Nanobody design against a SnoaL-like domain

The nanobody covers a largely hydrophobic patch on a SnoaL-like domain-containing protein from Pseudomonadota, where a methionine-rich helical stretch meets several strands and loops. Every structure and every verdict on binding here comes from computation, with no experiment behind it.

Target sequence: MTANLEALEQAYRRNGSLYARAMDANEPDLLDGVMTADAVIESPGAVMDGIAAIRACPGMLREMFQSTQHLVHNQTVEQLSDTEARGETYCTASHILPPSGEGQPYSALVWAIRYQDQLRLVDGVWKIAKRALVLDWTETRPVDFSGRQGA

Starting nanobody: QVQLQESGGGTVQPGGSLKLSCSAAPESFRDFLEAGWFRQAPGQEREFVAGIIIYKGTTYYADSVKGRFTISRDNAMNAVYLQMNSVKAEDTAVYYCAALGLHGFAIKWEDLQYWGQGTQVTVSS

The two are predicted to dock like this:
């Protein structure tokens, strides 16, 4: 149980890091400690409603992309009540696309993201109850992909 | 503006074959993550037929068409195809191409962002 801003900020930073780890390392079990059971993620074109849908996202990322990397940047968070908070997280999500043909490079599809979050205190743990993904811009660029050589 | 254009529709005999094509303009399918084919018969709801993860090449099929239809895309990613083999009367429908762009995410095939105008396929003896 935490009621002060410093503890809330620490909890929100931990949630951001664990969320990114769950997505990038395909560790959906980590999401149980980050998101509420009834959590909703709203993204362009999709709504993930409930922890079961959210837990499926890391696997879907593996099906769509060679690799992903969610970099969690600056955050702000404010407490609204004893059990509710509102936060914002800047994130750069890079998604590696395999070559489109022989002789073509790997590409990185980069999403510039702001997560706009509603948090709820559940059994002494701050968790994300709603995450709205705001996609500010994208870019695609060729990359040398060394993470899967020899795999 | 992204526009999807289907082609290759027409009349085919039961047991026959037909190949549908979908192109994207002014871009190509390099600017999409997913593409799919749907169909709608008169008086029916639109239903999923086949889907593809553009860059990975992984394909998905409705049970009603498994083993008979094949979704593919060319290596240059200029087009997505639906090869329809062993067609049946119940395959008669308007066929729609759909796709997910680089700016979206979809959990279900029905939630794809862009949709073509459709091409008629009629299976008749």
């Amino acid at each position: 149980m935490t009621a002060n801003l410093e503890a809330l900020e620490q909890a929100y930073r931990r949630n951001g890091s664990l969320y990114a780890r769950a997505m990038d390392a395909n560790e959906p079990d980590l999401l149980d400690g980050v998101m509420t059971a009834d959590a909703v993620i709203e993204s362009p074109g999709a709504v993930m409603d409930g922890i079961a849908a959210i837990r499926a996202c890391p696997g879907m990322l593996r099906e769509m992309f060679q690799s992903t990397q969610h970099l969690v940047h600056n955050q702000t968070v404010e407490q609204l009540s004893d059990t509710e908070a509102r936060g914002e997280t800047y994130c750069t999500a890079s998604h590696i696309l395999p070559p489109s043909g022989e002789g073509q490079p790997y590409s990185a599809l980069v999403w510039a993201i702001r997560y706009q979050d509603q948090l709820r205190l559940v059994d002494g743990v701050w968790k994300i109850a709603k995450r709205a993904l705001v996609l500010d811009w994208t870019e695609t660029r060729p990359v040398d992909f060394s993470g899967r050589q020899g795999a | 503006q992204v526009q999807l254009q289907e082609s290759g529709g027409g009349t085919v005999q039961p047991g026959g074959s037909l190949k549908l094509s979908c192109s994207a303009a002014p871009e190509s399918f390099r600017d999409f993550l997913e593409a799919g084919w749907f169909r709608q018969a008169p008086g029916q709801e639109r239903e999923f037929v086949a889907g593809i993860i553009i860059y990975k090449g992984t394909t998905y099929y409705a049970d009603s068409v498994k083993g008979r239809f094949t979704i593919s895309r060319d290596n240059a990613m200029n087009a997505v195809y639906l090869q329809m083999n062993s067609v049946k009367a119940e395959d008669t429908a308007v066929y729609y191409c759909a796709a997910l762009g680089l700016h979206g995410f979809a959990i279900k095939w029905e939630d794809l962002q862009y949709w073509g105008q459709g091409t008629q396929v009629t299976v008749s003896s």

Residues are numbered sequentially along each chain, without an antibody numbering scheme. Mutations are always in the nanobody, and each step is compared with the working design, the best so far.

Step 1 makes L102Y/H103F in CDR3. L102 packs against target L109 and hydrogen-bonds through its backbone to target W111, while H103 rests on target T138. The pair is predicted to destabilize the complex greatly. No reliable pose emerges, perhaps because the bulkier rings crowd the target's strands.

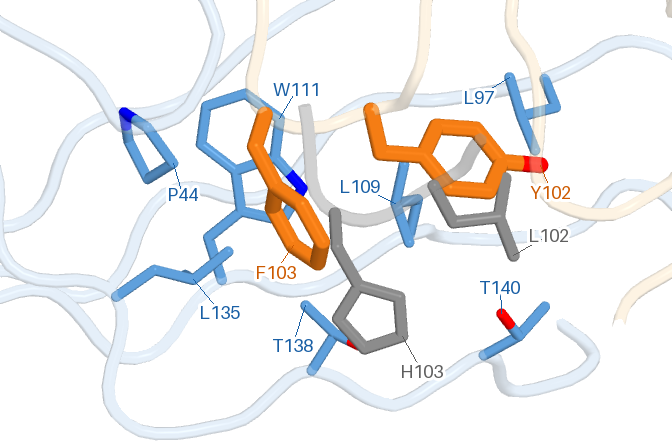
L102Y/H103F near target L109, W111 and T138, with old side chains gray, new ones orange and target residues blue. Dashes in these pictures mark polar contacts in a single prediction; the description keeps to bonds found in a majority of the models.

Step 2, I53E/G104F, changes a CDR2 residue that grazes target E63 and M64 and a CDR3 glycine that grazes target P44 and W111. Strong destabilization is predicted, with no dependable pose. A glutamate beside target E63 could be repelled, though either mutation may be responsible.

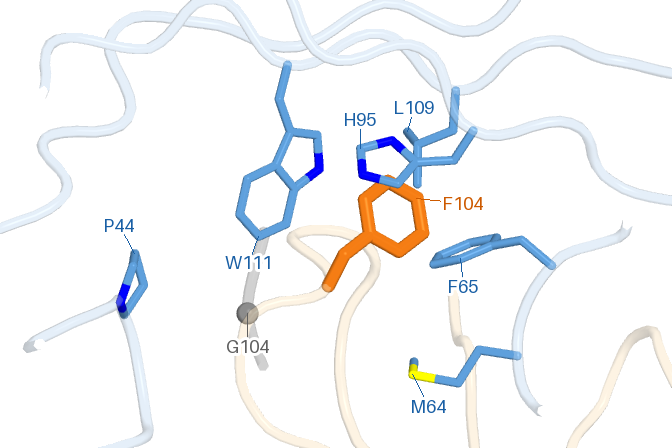
G104F, overlaid on the working design's pose, near target P44 and W111.

Step 3 tries I53V/Y60R in CDR2, where I53 lies lightly against the target helix and Y60 hydrogen-bonds to target E63. Predicted stability is essentially unchanged. V53 packs on target M64 and R60 forms a salt bridge with E63, but binder F105 loses M64, so gains and losses may cancel.

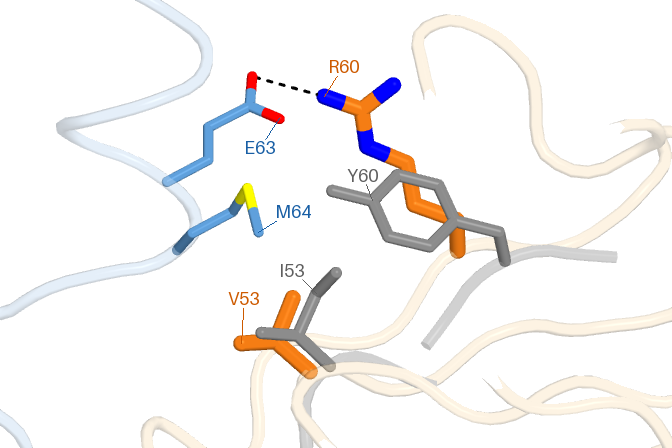
I53V/Y60R beside target E63 and M64.

Step 4 combines R30Q/Y55F/L100V, one mutation in each CDR. R30 hydrogen-bonds to target S100, Y55 lies against target L97, P98 and S100, and L100 skims target M64. The set is predicted to destabilize the complex severely. The nanobody cannot be placed with confidence, and these conservative changes offer no obvious culprit.

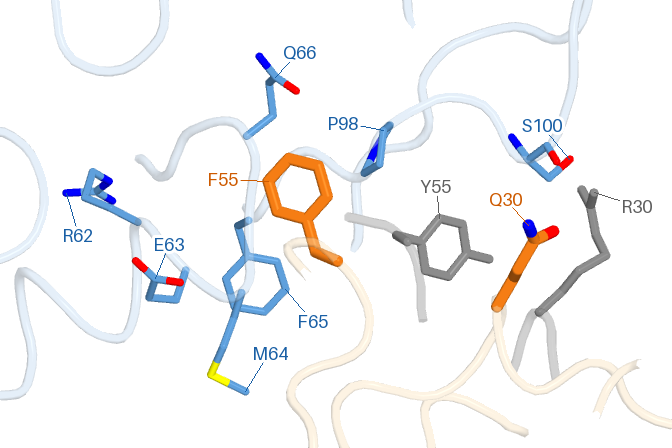
R30Q and Y55F near target F65, P98 and S100.

Step 5 is E34Y/K56H/A106F. E34 in CDR1 brushes target M64, K56 in CDR2 hydrogen-bonds to the backbone of target R62 and packs on target P98, and A106 in CDR3 brushes target A46 and M60. A large destabilization is predicted, and the pose is uncertain. The new rings may be too bulky so close to the helix.

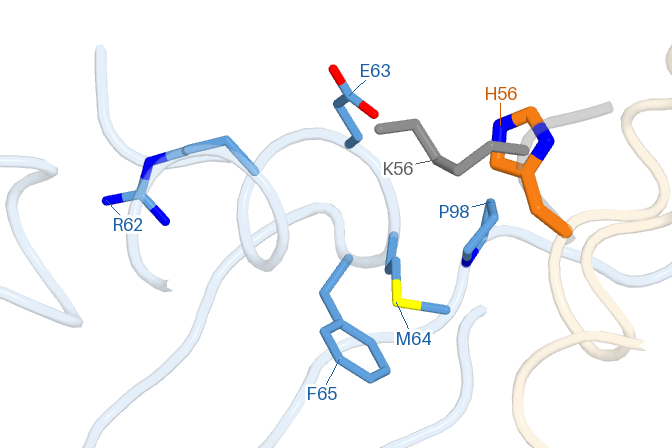
K56H near target R62 and P98.

Step 6 makes Y55L alone, replacing the ring that covers target L97, P98 and S100. This is predicted to destabilize the complex greatly, leaving no trustworthy pose. Leucine probably cannot reproduce the broad face that tyrosine offers to proline. The phenylalanine of step 4 hints that the hydroxyl matters too, but it came with other mutations.

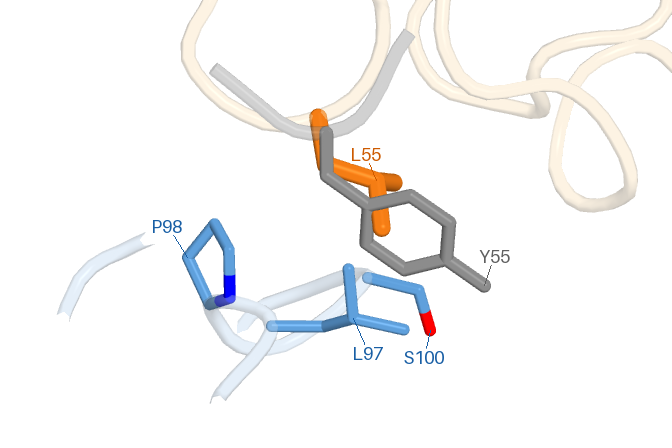
Y55L beside target L97, P98 and S100.

Step 7, K56V/Y60K/G104F, alters the residues that hydrogen-bond to target R62 and E63, along with the glycine near target P44. It is predicted to destabilize the complex. V56 packs on target M64, K60 pairs with E63 and F104 packs on P44. The hydrogen bonds to R62 and from binder R30 to target S100 are lost, which may outweigh those gains. A ring at binder position 104 can at least be accommodated.

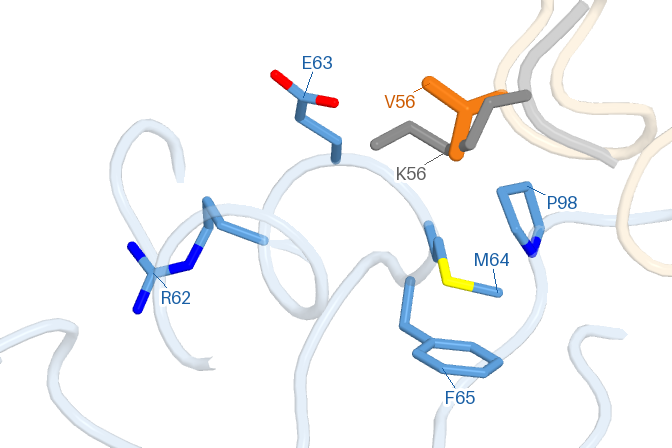
K56V near target R62, M64 and P98.

Step 8 tests R30K, at the CDR1 hydrogen bond to target S100. Predicted stability stays about the same. K30 only brushes S100 and binder H103 leaves target T138, suggesting that neither original contact is essential.

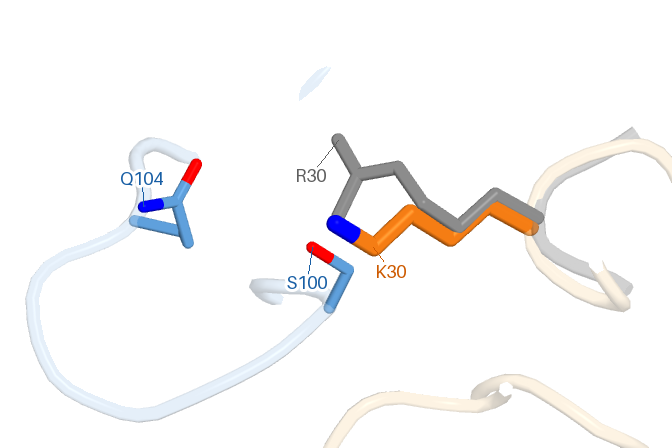
R30K near target S100 and Q104.

Step 9 introduces K56Y/G104F/A106F, replacing the lysine that reaches target R62 and P98 and the small residues near target P44 and A46. The complex is predicted to be greatly destabilized, with no credible pose. Since F104 keeps a pose in step 7, suspicion falls on Y56, F106 or their combined bulk.

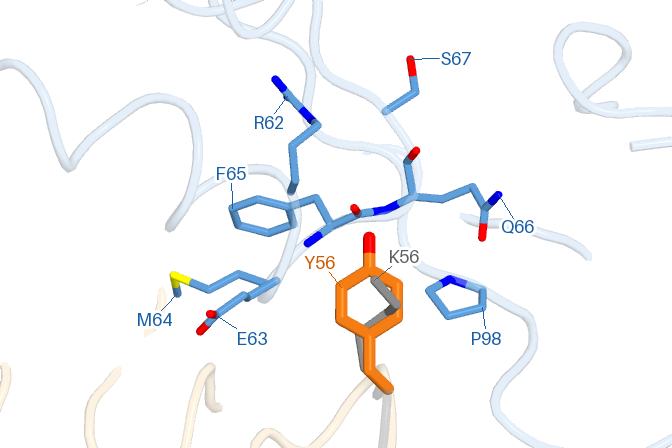
K56Y, overlaid on the working design's pose, near target R62, F65 and P98.

Step 10 makes I53L/L100F/L102K. I53 and L100 both skim target M64, and L102 contacts target L109 and W111. The prediction is a severe destabilization. Without a reliable pose, crowding around M64 is only a guess at the cause.

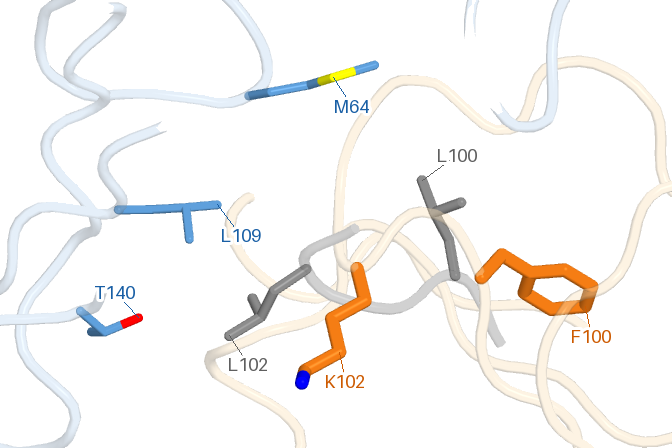
L100F/L102K near target M64, L109 and T140.

Step 11 is H103N, at the CDR3 residue resting on target T138. It is predicted to stabilize the complex and becomes the working design. N103 only grazes target P44, W111 and L135, and binder R30 loses its bond to target S100. The contacts do not explain the gain, though a smaller side chain may let the loop settle.

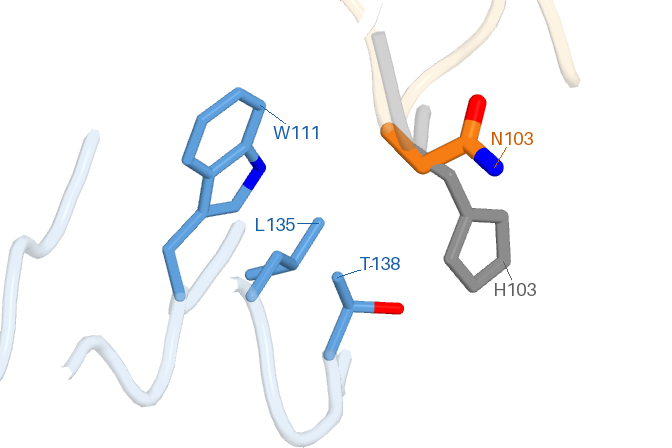
H103N near target W111, L135 and T138.

Step 12 adds E34R/L102K/I107T. E34 brushes target M64, L102 meets target L109 and W111, and I107 in CDR3 packs on target M48 and M60. Together they are predicted to stabilize the complex, and all are carried forward. R34 lightly touches M60 and M64, K102 preserves the leucine's contacts, and T107 sits against target A56, C57 and M60. Binder F105 gains a backbone hydrogen bond to target S43, and binder D111 meets target A46. CDR3 may seat better, but no single mutation can take the credit.

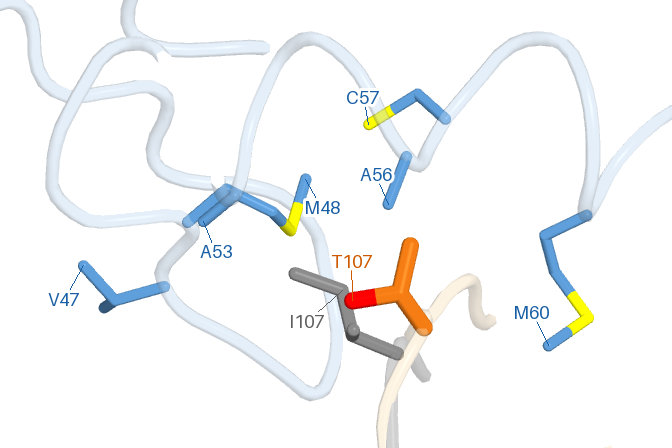
I107T among target M48, A56, C57 and M60.

Step 13 tries L100D/N103D/T107S. L100 skims target M64, N103 grazes target P44, W111 and L135, and T107 packs on the helix. Predicted stability hardly moves. D100 has no lasting contact, D103 behaves like asparagine and S107 touches only lightly. Binder F105 loses target S43, M48 and C57 but gains F65, and new helix contacts from binder R34 and K56 may also compensate.

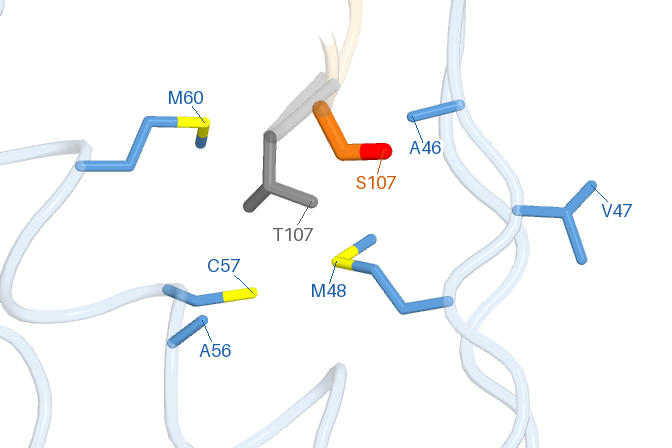
T107S near target A46, M48 and M60.

Step 14 makes L33I/L100M. L33 in CDR1 packs against target M64, F65 and L109, and L100 just reaches M64. The pair is predicted to stabilize the complex and joins the working design. I33 trades L109 for target L97, while M100 makes no persistent contact. Binder R34 now packs on target M60 and M64, although T107 loses M60. A closer fit of CDR1 may explain the gain.

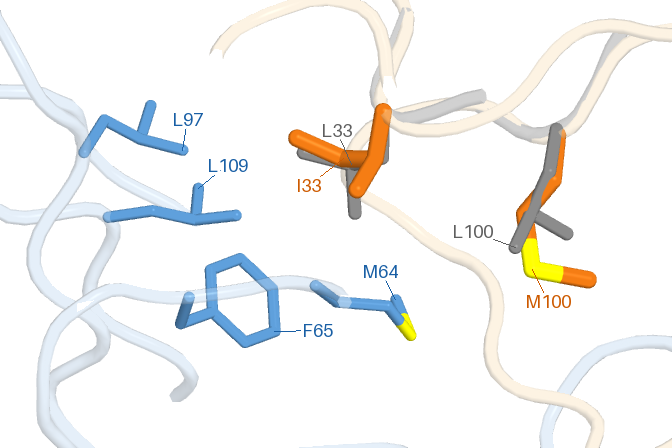
L33I/L100M near target M64, F65, L97 and L109.

Step 15 is I33R/R34H/G104D. I33 covers target M64, F65 and L97, R34 lies along target M60 and M64, and G104 grazes target P44, M64 and W111. Marked destabilization is predicted, with no convincing pose. Burying new charges against these hydrophobic residues is a likely cost.

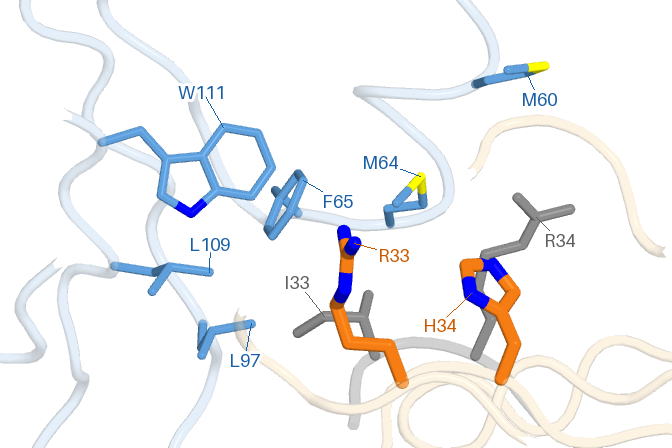
I33R/R34H near target M60, M64, F65 and L97.

Step 16 makes F105Y in CDR3. F105 nestles among target M48, C57, M60, L61 and M64, while its backbone hydrogen-bonds to target S43 and P44. The mutation is predicted to destabilize the complex. Y105 keeps the P44 bond and packs on target S43, L61 and W111, but leaves the methionines, and binder R34 and T107 also lose helix contacts. The hydroxyl probably suits this nonpolar pocket poorly and shifts the ring.

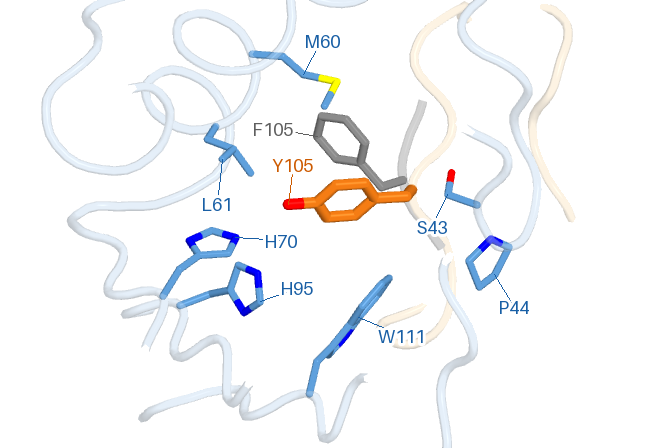
F105Y near target S43, P44, L61 and W111.

The best design is the one from step 14, carrying L33I/E34R/L100M/L102K/H103N/I107T. It has a confidently modelled interface and is predicted to form a far more stable complex than the starting nanobody.

Final nanobody: QVQLQESGGGTVQPGGSLKLSCSAAPESFRDFIRAGWFRQAPGQEREFVAGIIIYKGTTYYADSVKGRFTISRDNAMNAVYLQMNSVKAEDTAVYYCAAMGKNGFATKWEDLQYWGQGTQVTVSS

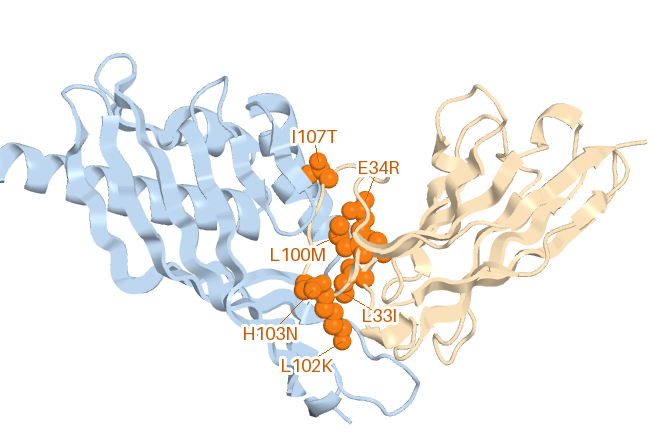
The final complex, with the target pale blue, the nanobody pale orange and side chains that differ from the start as orange spheres.

The predictions favor an interface built on binder F105 in the target's methionine-lined pocket and binder Y55 against the target's P98 loop. Around these, they favor a branched hydrophobic residue at binder position 33 for target M64 and F65, lysine at 56 for the backbone of target R62, and a hydrogen-bond donor at 60 for target E63. Asparagine is preferred to histidine at binder position 103. Arginine at 34, lysine at 102 and threonine at 107 are favored as a group, with the long side chains lying on hydrophobic target residues.

The clearest things to avoid, according to the predictions, are leucine at binder position 55 and tyrosine at 105. Added rings at 56 or 106 and new charges at 33 or 104 also look unfavorable, although they appear only in combination with other mutations.